The surface covered by this antibody Fv, on an integron gene cassette protein from Pseudomonas, is built around strands bearing leucine, methionine and tryptophan side chains. Neighboring loops and helices add a mix of polar and nonpolar groups.

Target sequence: MEAVMKLKILALCSLALASTMATAESLSEMYPGPWRSGPSQSITKALAEQGVEGCKKYRYRVAAKSESEFLVYCYRGGDAKSAYMVWPNIHKVLGPYQPDSSL

Starting design: VH: EVQLVQSGAEVKKPGSSVKVSCKASGGTARVYEDSWVRQAPGQGLEWMGGIFPVFGNINYAQKFQGRVTITADESTSTAYMELSSLRSEDTAVYYCARLELSPDNLSVSWGQGTLVTVSS VL: NFMLTQPHSVSESPGKTVTISCTRSSGNIAHGGVLWYQQRPGSAPTTVIYRNDKRPSGVPDRFSGSIDSSSNSASLTISGLKTEDEADYYCQSDDPSTQQTVFGGGTKLTVL

Computed backbone of the complex, before any changes:
Amino acid sequence: MEAVMKLKILALCSLALASTMATAESLSEMYPGPWRSGPSQSITKALAEQGVEGCKKYRYRVAAKSESEFLVYCYRGGDAKSAYMVWPNIHKVLGPYQPDSSL
Amino acid sequence: EVQLVQSGAEVKKPGSSVKVSCKASGGTARVYEDSWVRQAPGQGLEWMGGIFPVFGNINYAQKFQGRVTITADESTSTAYMELSSLRSEDTAVYYCARLELSPDNLSVSWGQGTLVTVSS
Amino acid sequence: NFMLTQPHSVSESPGKTVTISCTRSSGNIAHGGVLWYQQRPGSAPTTVIYRNDKRPSGVPDRFSGSIDSSSNSASLTISGLKTEDEADYYCQSDDPSTQQTVFGGGTKLTVL
């Protein structure tokens, strides 16, 4: 469950043939940064509604296309231990996922 | 709203495999989950697994671990579910469902279902 | 995994109110998020409630959802019953720790 499973379906297609290429947005394109330190009232409320534990200290990024969509990294002992995607306006939290260390 | 159109009904022999497709059109969400759910005749809904392309995360129901493979081809907007080592109790209607997420909305769309009949 | 238990059937007259229960056998009903689906015979399911008590766009406000931590259960309530509400109803909840999804056994609603 802790493994990062990222489906990069079409990156390899661009190496061979450009004319039929379709690309998925990477996490860094979806959530370009900067990292911001919690707490945010809306993020904290959404995490609590979902029953997320172990996320008292978190940092987050705002989505490039929306001020109401977030990538959240939960920290323990200075390390990011879990990642969540958070949509406070629709009361939805996805995760936990393994944090992407490249971000 | 996304429309999900599934491949047609199939008749299979025990021990074989089936691969059901689910083609999406009309959706605008960039974050979504595709799930597979089956329903045996006269029975309830049973979750088989799902895929979140953004994180590349695939989860399978414990009952089907080792027999089910869920994949997606974003270039054709098509998801697939393959169930191997078929038995008579795998006779069911197989549904795909898509959860679409946006900052202001959550919607779930279902395919029309694909009947898979396993008989000797 | 946990189980979600629903009554096998419920019935009520047009204009009245019905409540369909969904009891979680272990863990916490509040932590998985609850969805409710309506399925008419021969048709695919449609969503009537998500995240415990939220209605998708287009679902009438006579459909409502709730959870009760003390009984570890969720409820779907349909007020002002109409004959078109006759269907099977399924609850669903997730187990975040195992990333498994569980459906209830389903409830047949008859509107007489």

All structures and effects described here come from computation, with none measured by experiment. Binder residues carry the prefix VH or VL, and unprefixed residues belong to the target. Numbering is sequential along each chain.

We begin with VL P96R, in CDR-L3, where the proline only grazes the target's own P96. Introduced into this binder, the mutation is a predicted improvement for binding. The pose shifts, and the arginine hydrogen-bonds to the backbone of Q50, V93 and G95 while resting against V52 and V93. It probably helps by supplying reach and hydrogen-bond donors that proline lacks. This design becomes the current lead.

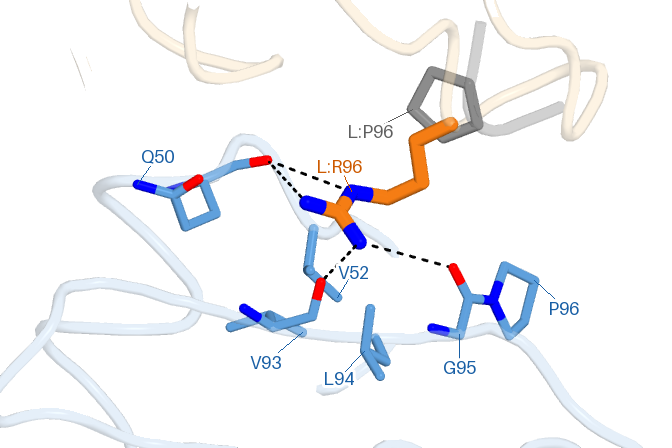
VL P96R near Q50, V52, V93 and G95, with the old side chain gray, the new one orange and target residues blue. Each close-up shows one of several predicted models, with close polar atoms joined by dashes; some don't hold up in repeat predictions, and the text doesn't count them.

VH I58T + VL R96I changes a CDR-H2 residue with no stable contact and the arginine bonded to the target's backbone. The pair likely makes the binder neither tighter nor looser than the current lead, which stays. In a shifted pose, isoleucine lies against Q50 and V93, and the VL G32 backbone gains a hydrogen bond to Q50. These contacts may offset the lost arginine bonds.

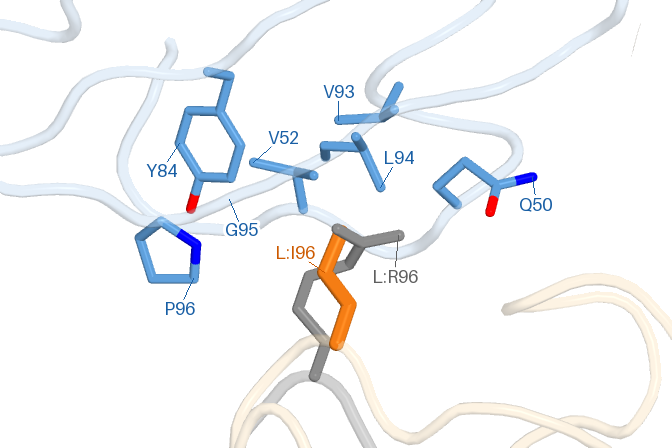
VL R96I beside Q50, V93 and G95.

VH L101R + VL R96D replaces the same arginine and a CDR-H3 leucine lying against W87, K92 and L94. The computed verdict is a greatly impaired binder. No reliable pose emerges, so we can only infer that charge suits the leucine's largely nonpolar site poorly, that aspartate cannot replace a hydrogen-bond donor, or both.

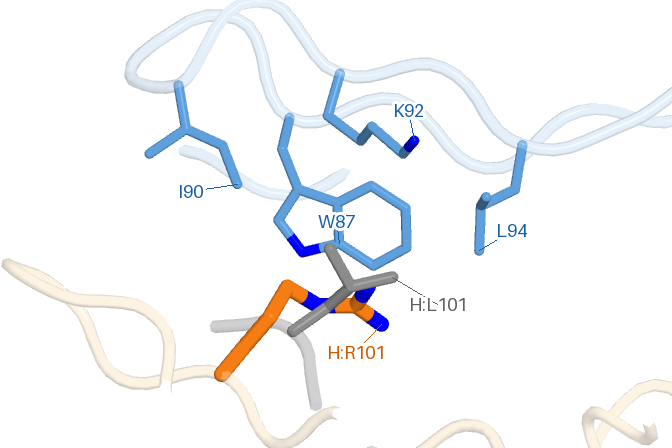
VH L101R laid onto the current lead's pose, near W87, K92 and L94.

VH F52W + VL R96H pairs another replacement of the backbone-bonding arginine with a change to a CDR-H2 phenylalanine touching M85, L94 and Y97. With these mutations, the binder is predicted to hold the target less firmly. The pose moves, tryptophan keeps only L94, histidine merely skims the arginine's site, and VH F55 loses several partners. Either mutation could be responsible.

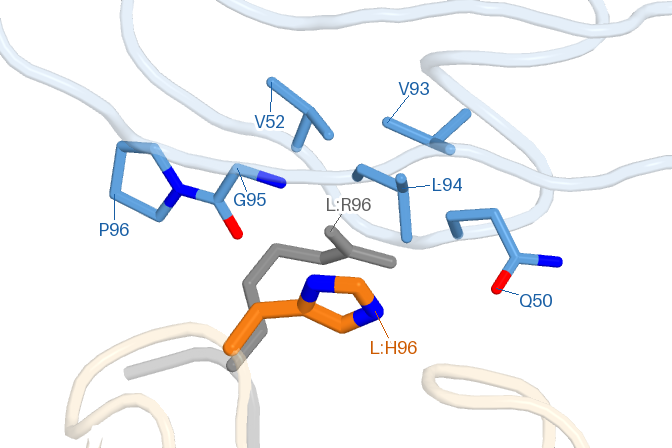
VL R96H near Q50, V93, G95 and P96.

VH D104G + VL R96Y alters a CDR-H3 aspartate that brushes N89 and I90, along with the arginine bonded to Q50, V93 and G95. In the model, this renders the binder far less sticky toward the target. There is no dependable pose to inspect. Glycine may loosen the loop, and tyrosine may be unable to reproduce the arginine's bonds.

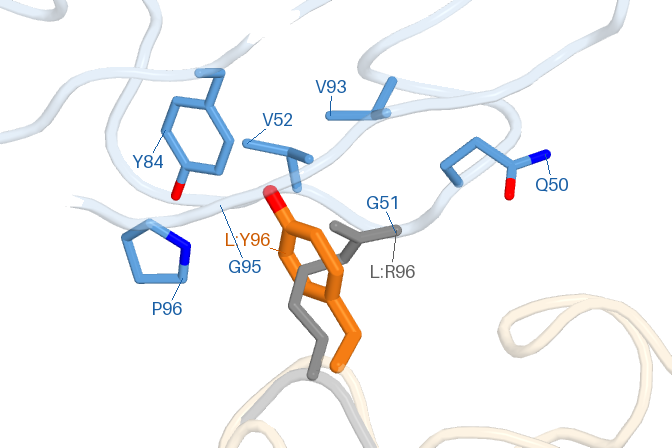
VL R96Y laid onto the current lead's pose, near Q50, V93 and G95.

VH F52T + VH F55M exchanges two CDR-H2 rings. Both touch M85 and Y97, with the first also reaching L94 and the second L27, L71 and A83. Together, the mutations are a large predicted improvement for binding. Threonine keeps Y97, methionine keeps L27, M85 and Y97, and VH R30 switches its salt bridge from E69 to E25. A smaller residue and a flexible one may fit more comfortably than two rigid rings, even while touching fewer residues. Both mutations enter the current lead.

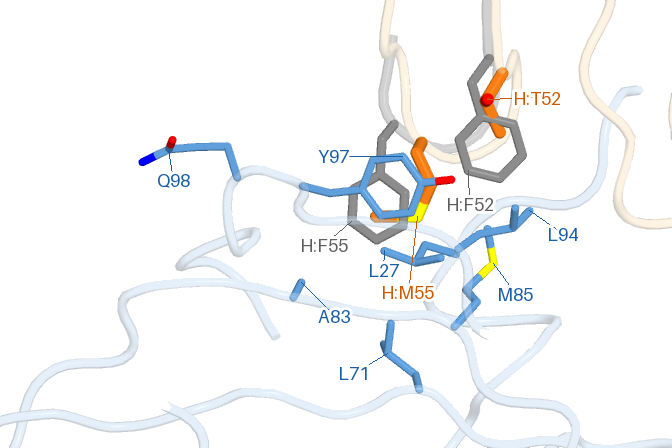
VH F52T + VH F55M among L27, M85, L94 and Y97.

VH L99F + VL R96E changes a CDR-H3 leucine grazing L94 and the backbone-bonding arginine. This likely makes the binder much looser than the current lead. Phenylalanine finds no lasting partner, and glutamate hardly reaches Q50, G95 and P96. A carboxylate cannot donate hydrogen bonds to backbone carbonyls, which plausibly contributes.

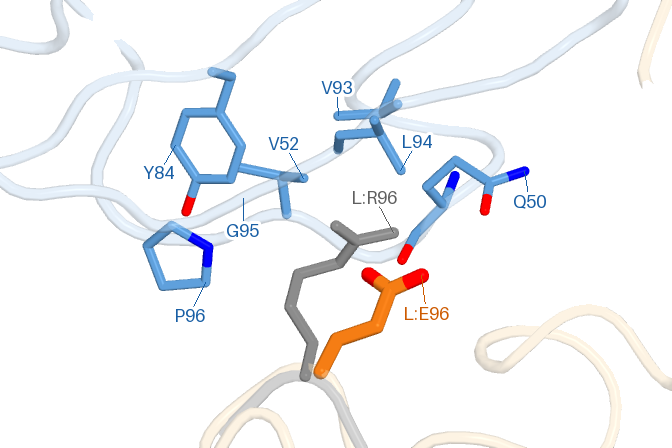
VL R96E beside Q50, G95 and P96.

VH T52I + VL R96Y replaces the threonine against Y97 and, again, the arginine against the target's backbone. The predicted verdict is a severely impaired binder. Isoleucine retains Y97, but tyrosine makes only glancing contacts. Losing the arginine is the likelier cause, and a new salt bridge from VL D94 to K92 apparently does not compensate.

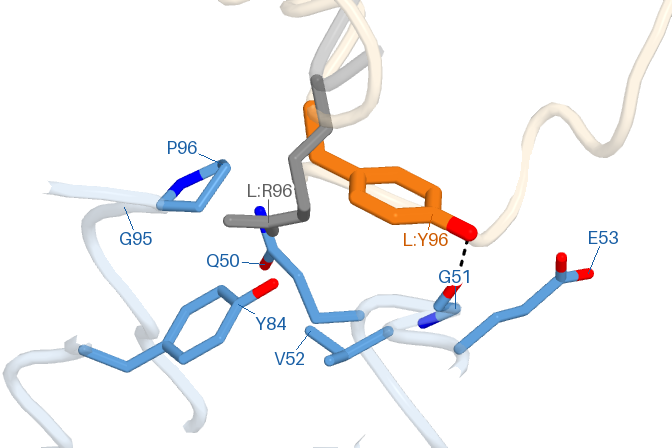
VL R96Y beside Q50, G95 and P96.

VH L101F + VL R96L changes the leucine on W87, K92 and L94 together with that same arginine. With this pair, the binder is expected to hold the target far less firmly. Phenylalanine keeps the old partners, VL L96 touches only Q50, and VH R30 loses its salt bridge. Unlike isoleucine earlier, VL L96 misses V93, so shape may matter here, although the accompanying mutations and the lead also differ.

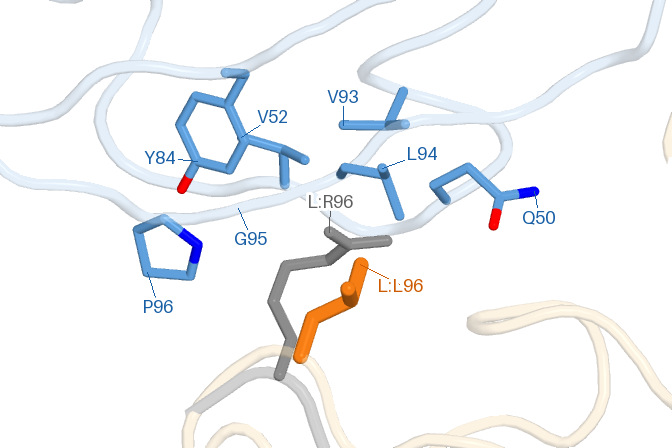
VL R96L near Q50, V52 and V93.

VH T28N + VH N105P alters a CDR-H1 threonine with no stable contact and a CDR-H3 asparagine brushing I90. The pair renders the modelled binder much less sticky toward the target. Neither new residue makes a lasting contact, while VH R30 loses K65 and VH V31 loses W87. The effect may be indirect, perhaps through proline constraining the loop.

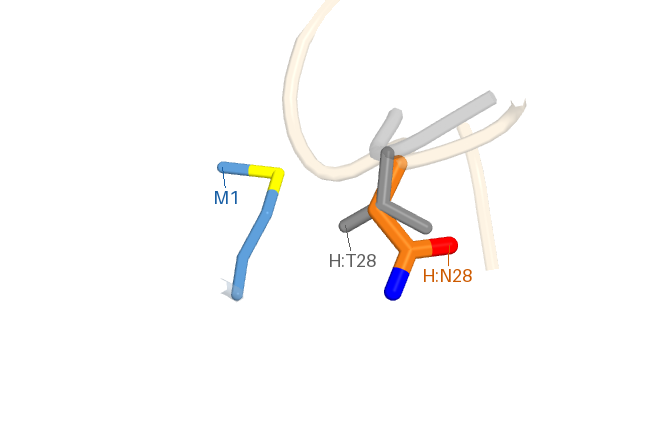
VH T28N and target M1, with the old binder laid onto the new pose.

VH M55F + VH L99E replaces the methionine on L27, M85 and Y97 and the leucine grazing L94. Introduced into the current lead, these mutations are a predicted setback for binding. Yet the ring regains L71 and A83, and glutamate forms a salt bridge with K92. The contacts do not explain the loss, though crowding or the cost of stripping water from a charge might.

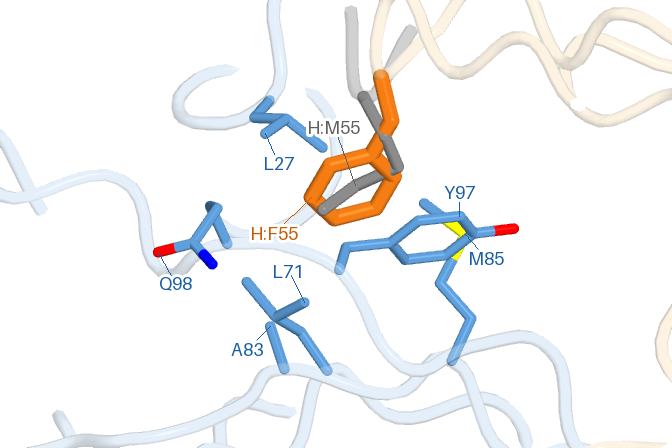
VH M55F among L27, L71, A83, M85 and Y97.

VH L101V + VH N105D shortens the leucine on W87, K92 and L94 and puts a charge on the residue brushing I90. This likely makes the binder tighter than the current lead. Valine keeps only W87, and aspartate still just skims I90, so the contacts offer no clear reason. Easier packing or a longer-range attraction to K92 is possible. Both mutations are carried forward.

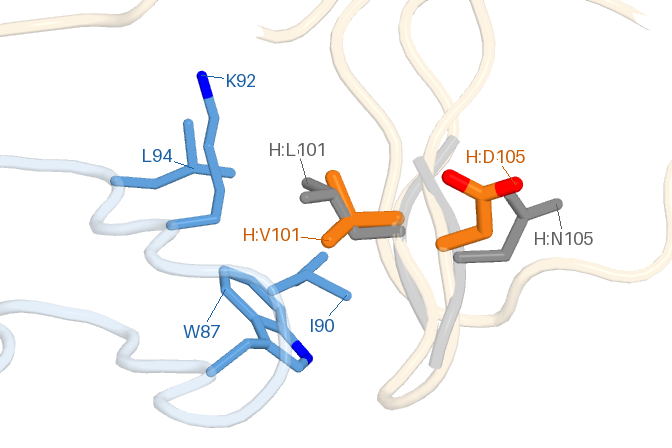
VH L101V + VH N105D near W87, I90, K92 and L94.

VH V31F + VL H31N changes a CDR-H1 valine on M85 and W87 and a CDR-L1 histidine on Q50 and G51. The computed verdict is an equivalent binder. Phenylalanine adds L94 and Y97, and asparagine bonds to the G51 backbone, but VL R96 loses its packing against V93 and its bond to G95. Gains and losses seem to cancel, and the current lead stands.

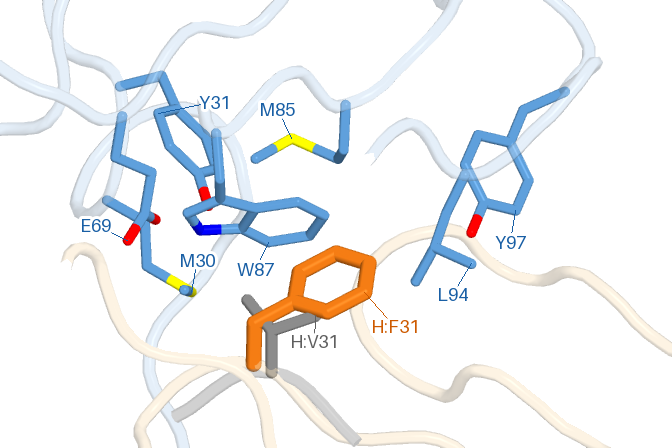
VH V31F among M85, W87, L94 and Y97.

VH S102R replaces a CDR-H3 serine in light contact with W87 and I90. With this mutation, the binder is predicted to hold the target just as firmly. Arginine makes the same faint contacts, suggesting that its length and charge go unused. It is not retained.

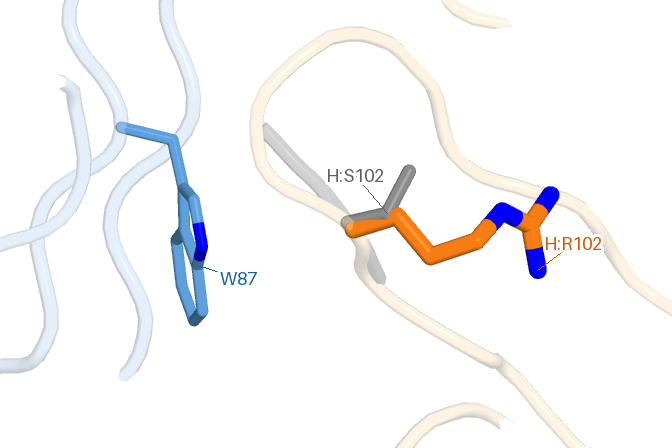
VH S102R beside W87.

VH E33V changes a CDR-H1 glutamate with no consistent target partner. In the model, it renders the binder no more or less sticky. Valine only brushes L94, probably too lightly to matter, and the current lead is unchanged.

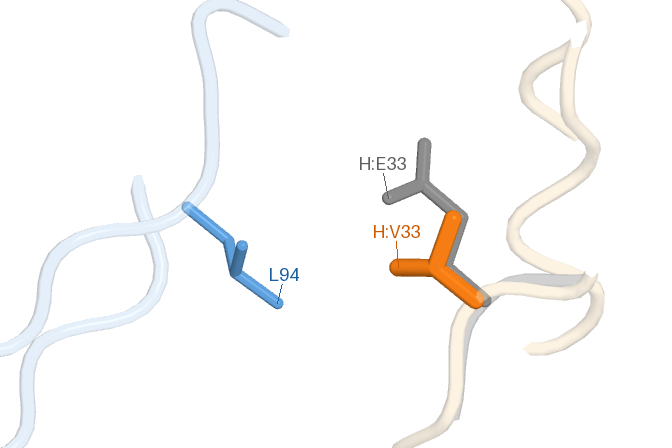
VH E33V beside L94.

VH S102Y + VL R51Y replaces the serine near W87 and I90 and a CDR-L2 arginine that rests on I90 and bonds to its backbone. The pair is a predicted setback for binding. VH Y102 remains peripheral, while VL Y51 trades I90 for contact with H91 and a hydrogen bond to Q50. Meanwhile VL G32 loses its own bond to Q50. This rearrangement is the likelier cause, although neither mutation is tested alone.

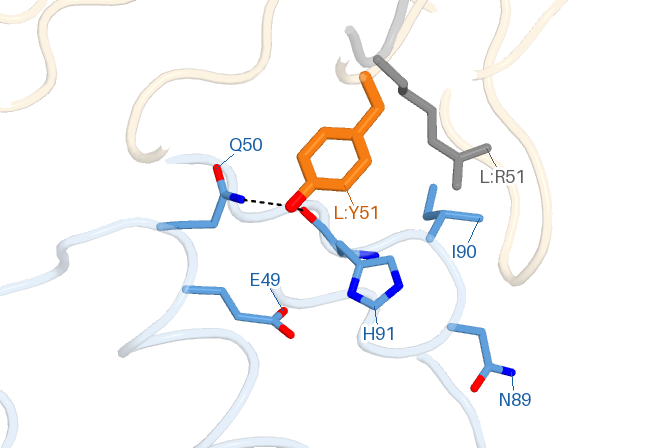
VL R51Y near Q50, I90 and H91.

The best design overall is VH F52T + VH F55M + VH L101V + VH N105D + VL P96R. Its interface is modelled with confidence, and its predicted binding is far better than that of the starting design.

Final sequence: VH: EVQLVQSGAEVKKPGSSVKVSCKASGGTARVYEDSWVRQAPGQGLEWMGGITPVMGNINYAQKFQGRVTITADESTSTAYMELSSLRSEDTAVYYCARLEVSPDDLSVSWGQGTLVTVSS VL: NFMLTQPHSVSESPGKTVTISCTRSSGNIAHGGVLWYQQRPGSAPTTVIYRNDKRPSGVPDRFSGSIDSSSNSASLTISGLKTEDEADYYCQSDDRSTQQTVFGGGTKLTVL

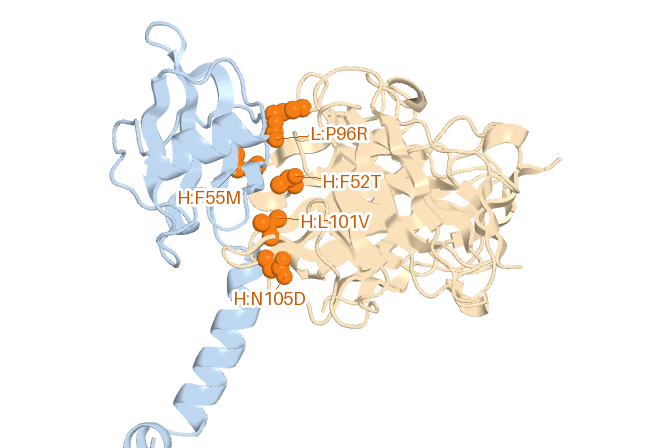
The final complex, with the target pale blue, the binder pale orange and side chains that differ from the start as orange spheres.

Against this target, the predictions favor moderately sized side chains over the hydrophobic patch of L27, M30, M85, W87 and Y97. VH T52 and VH M55 serve well as a pair, alongside valines at VH 31, 54 and 101, the last tested only together with VH D105. Around that patch, they favor arginines with definite partners: VL R96 at the backbone of Q50, V93 and G95, VL R51 at the backbone of I90, and VH R30 at E25.

At VL 96, only the isoleucine design matches arginine, while designs with acidic residues, tyrosine, histidine or leucine fare worse, always with a second mutation present. The same caveat applies to avoiding rings at VH 52 and 55, arginine or phenylalanine at VH 101, glycine at VH 104, proline at VH 105 and tyrosine at VL 51. VH 31, 33 and 102 tolerate some change without predicted gain, so extra bulk or extra contacts alone are no reason to expect tighter binding.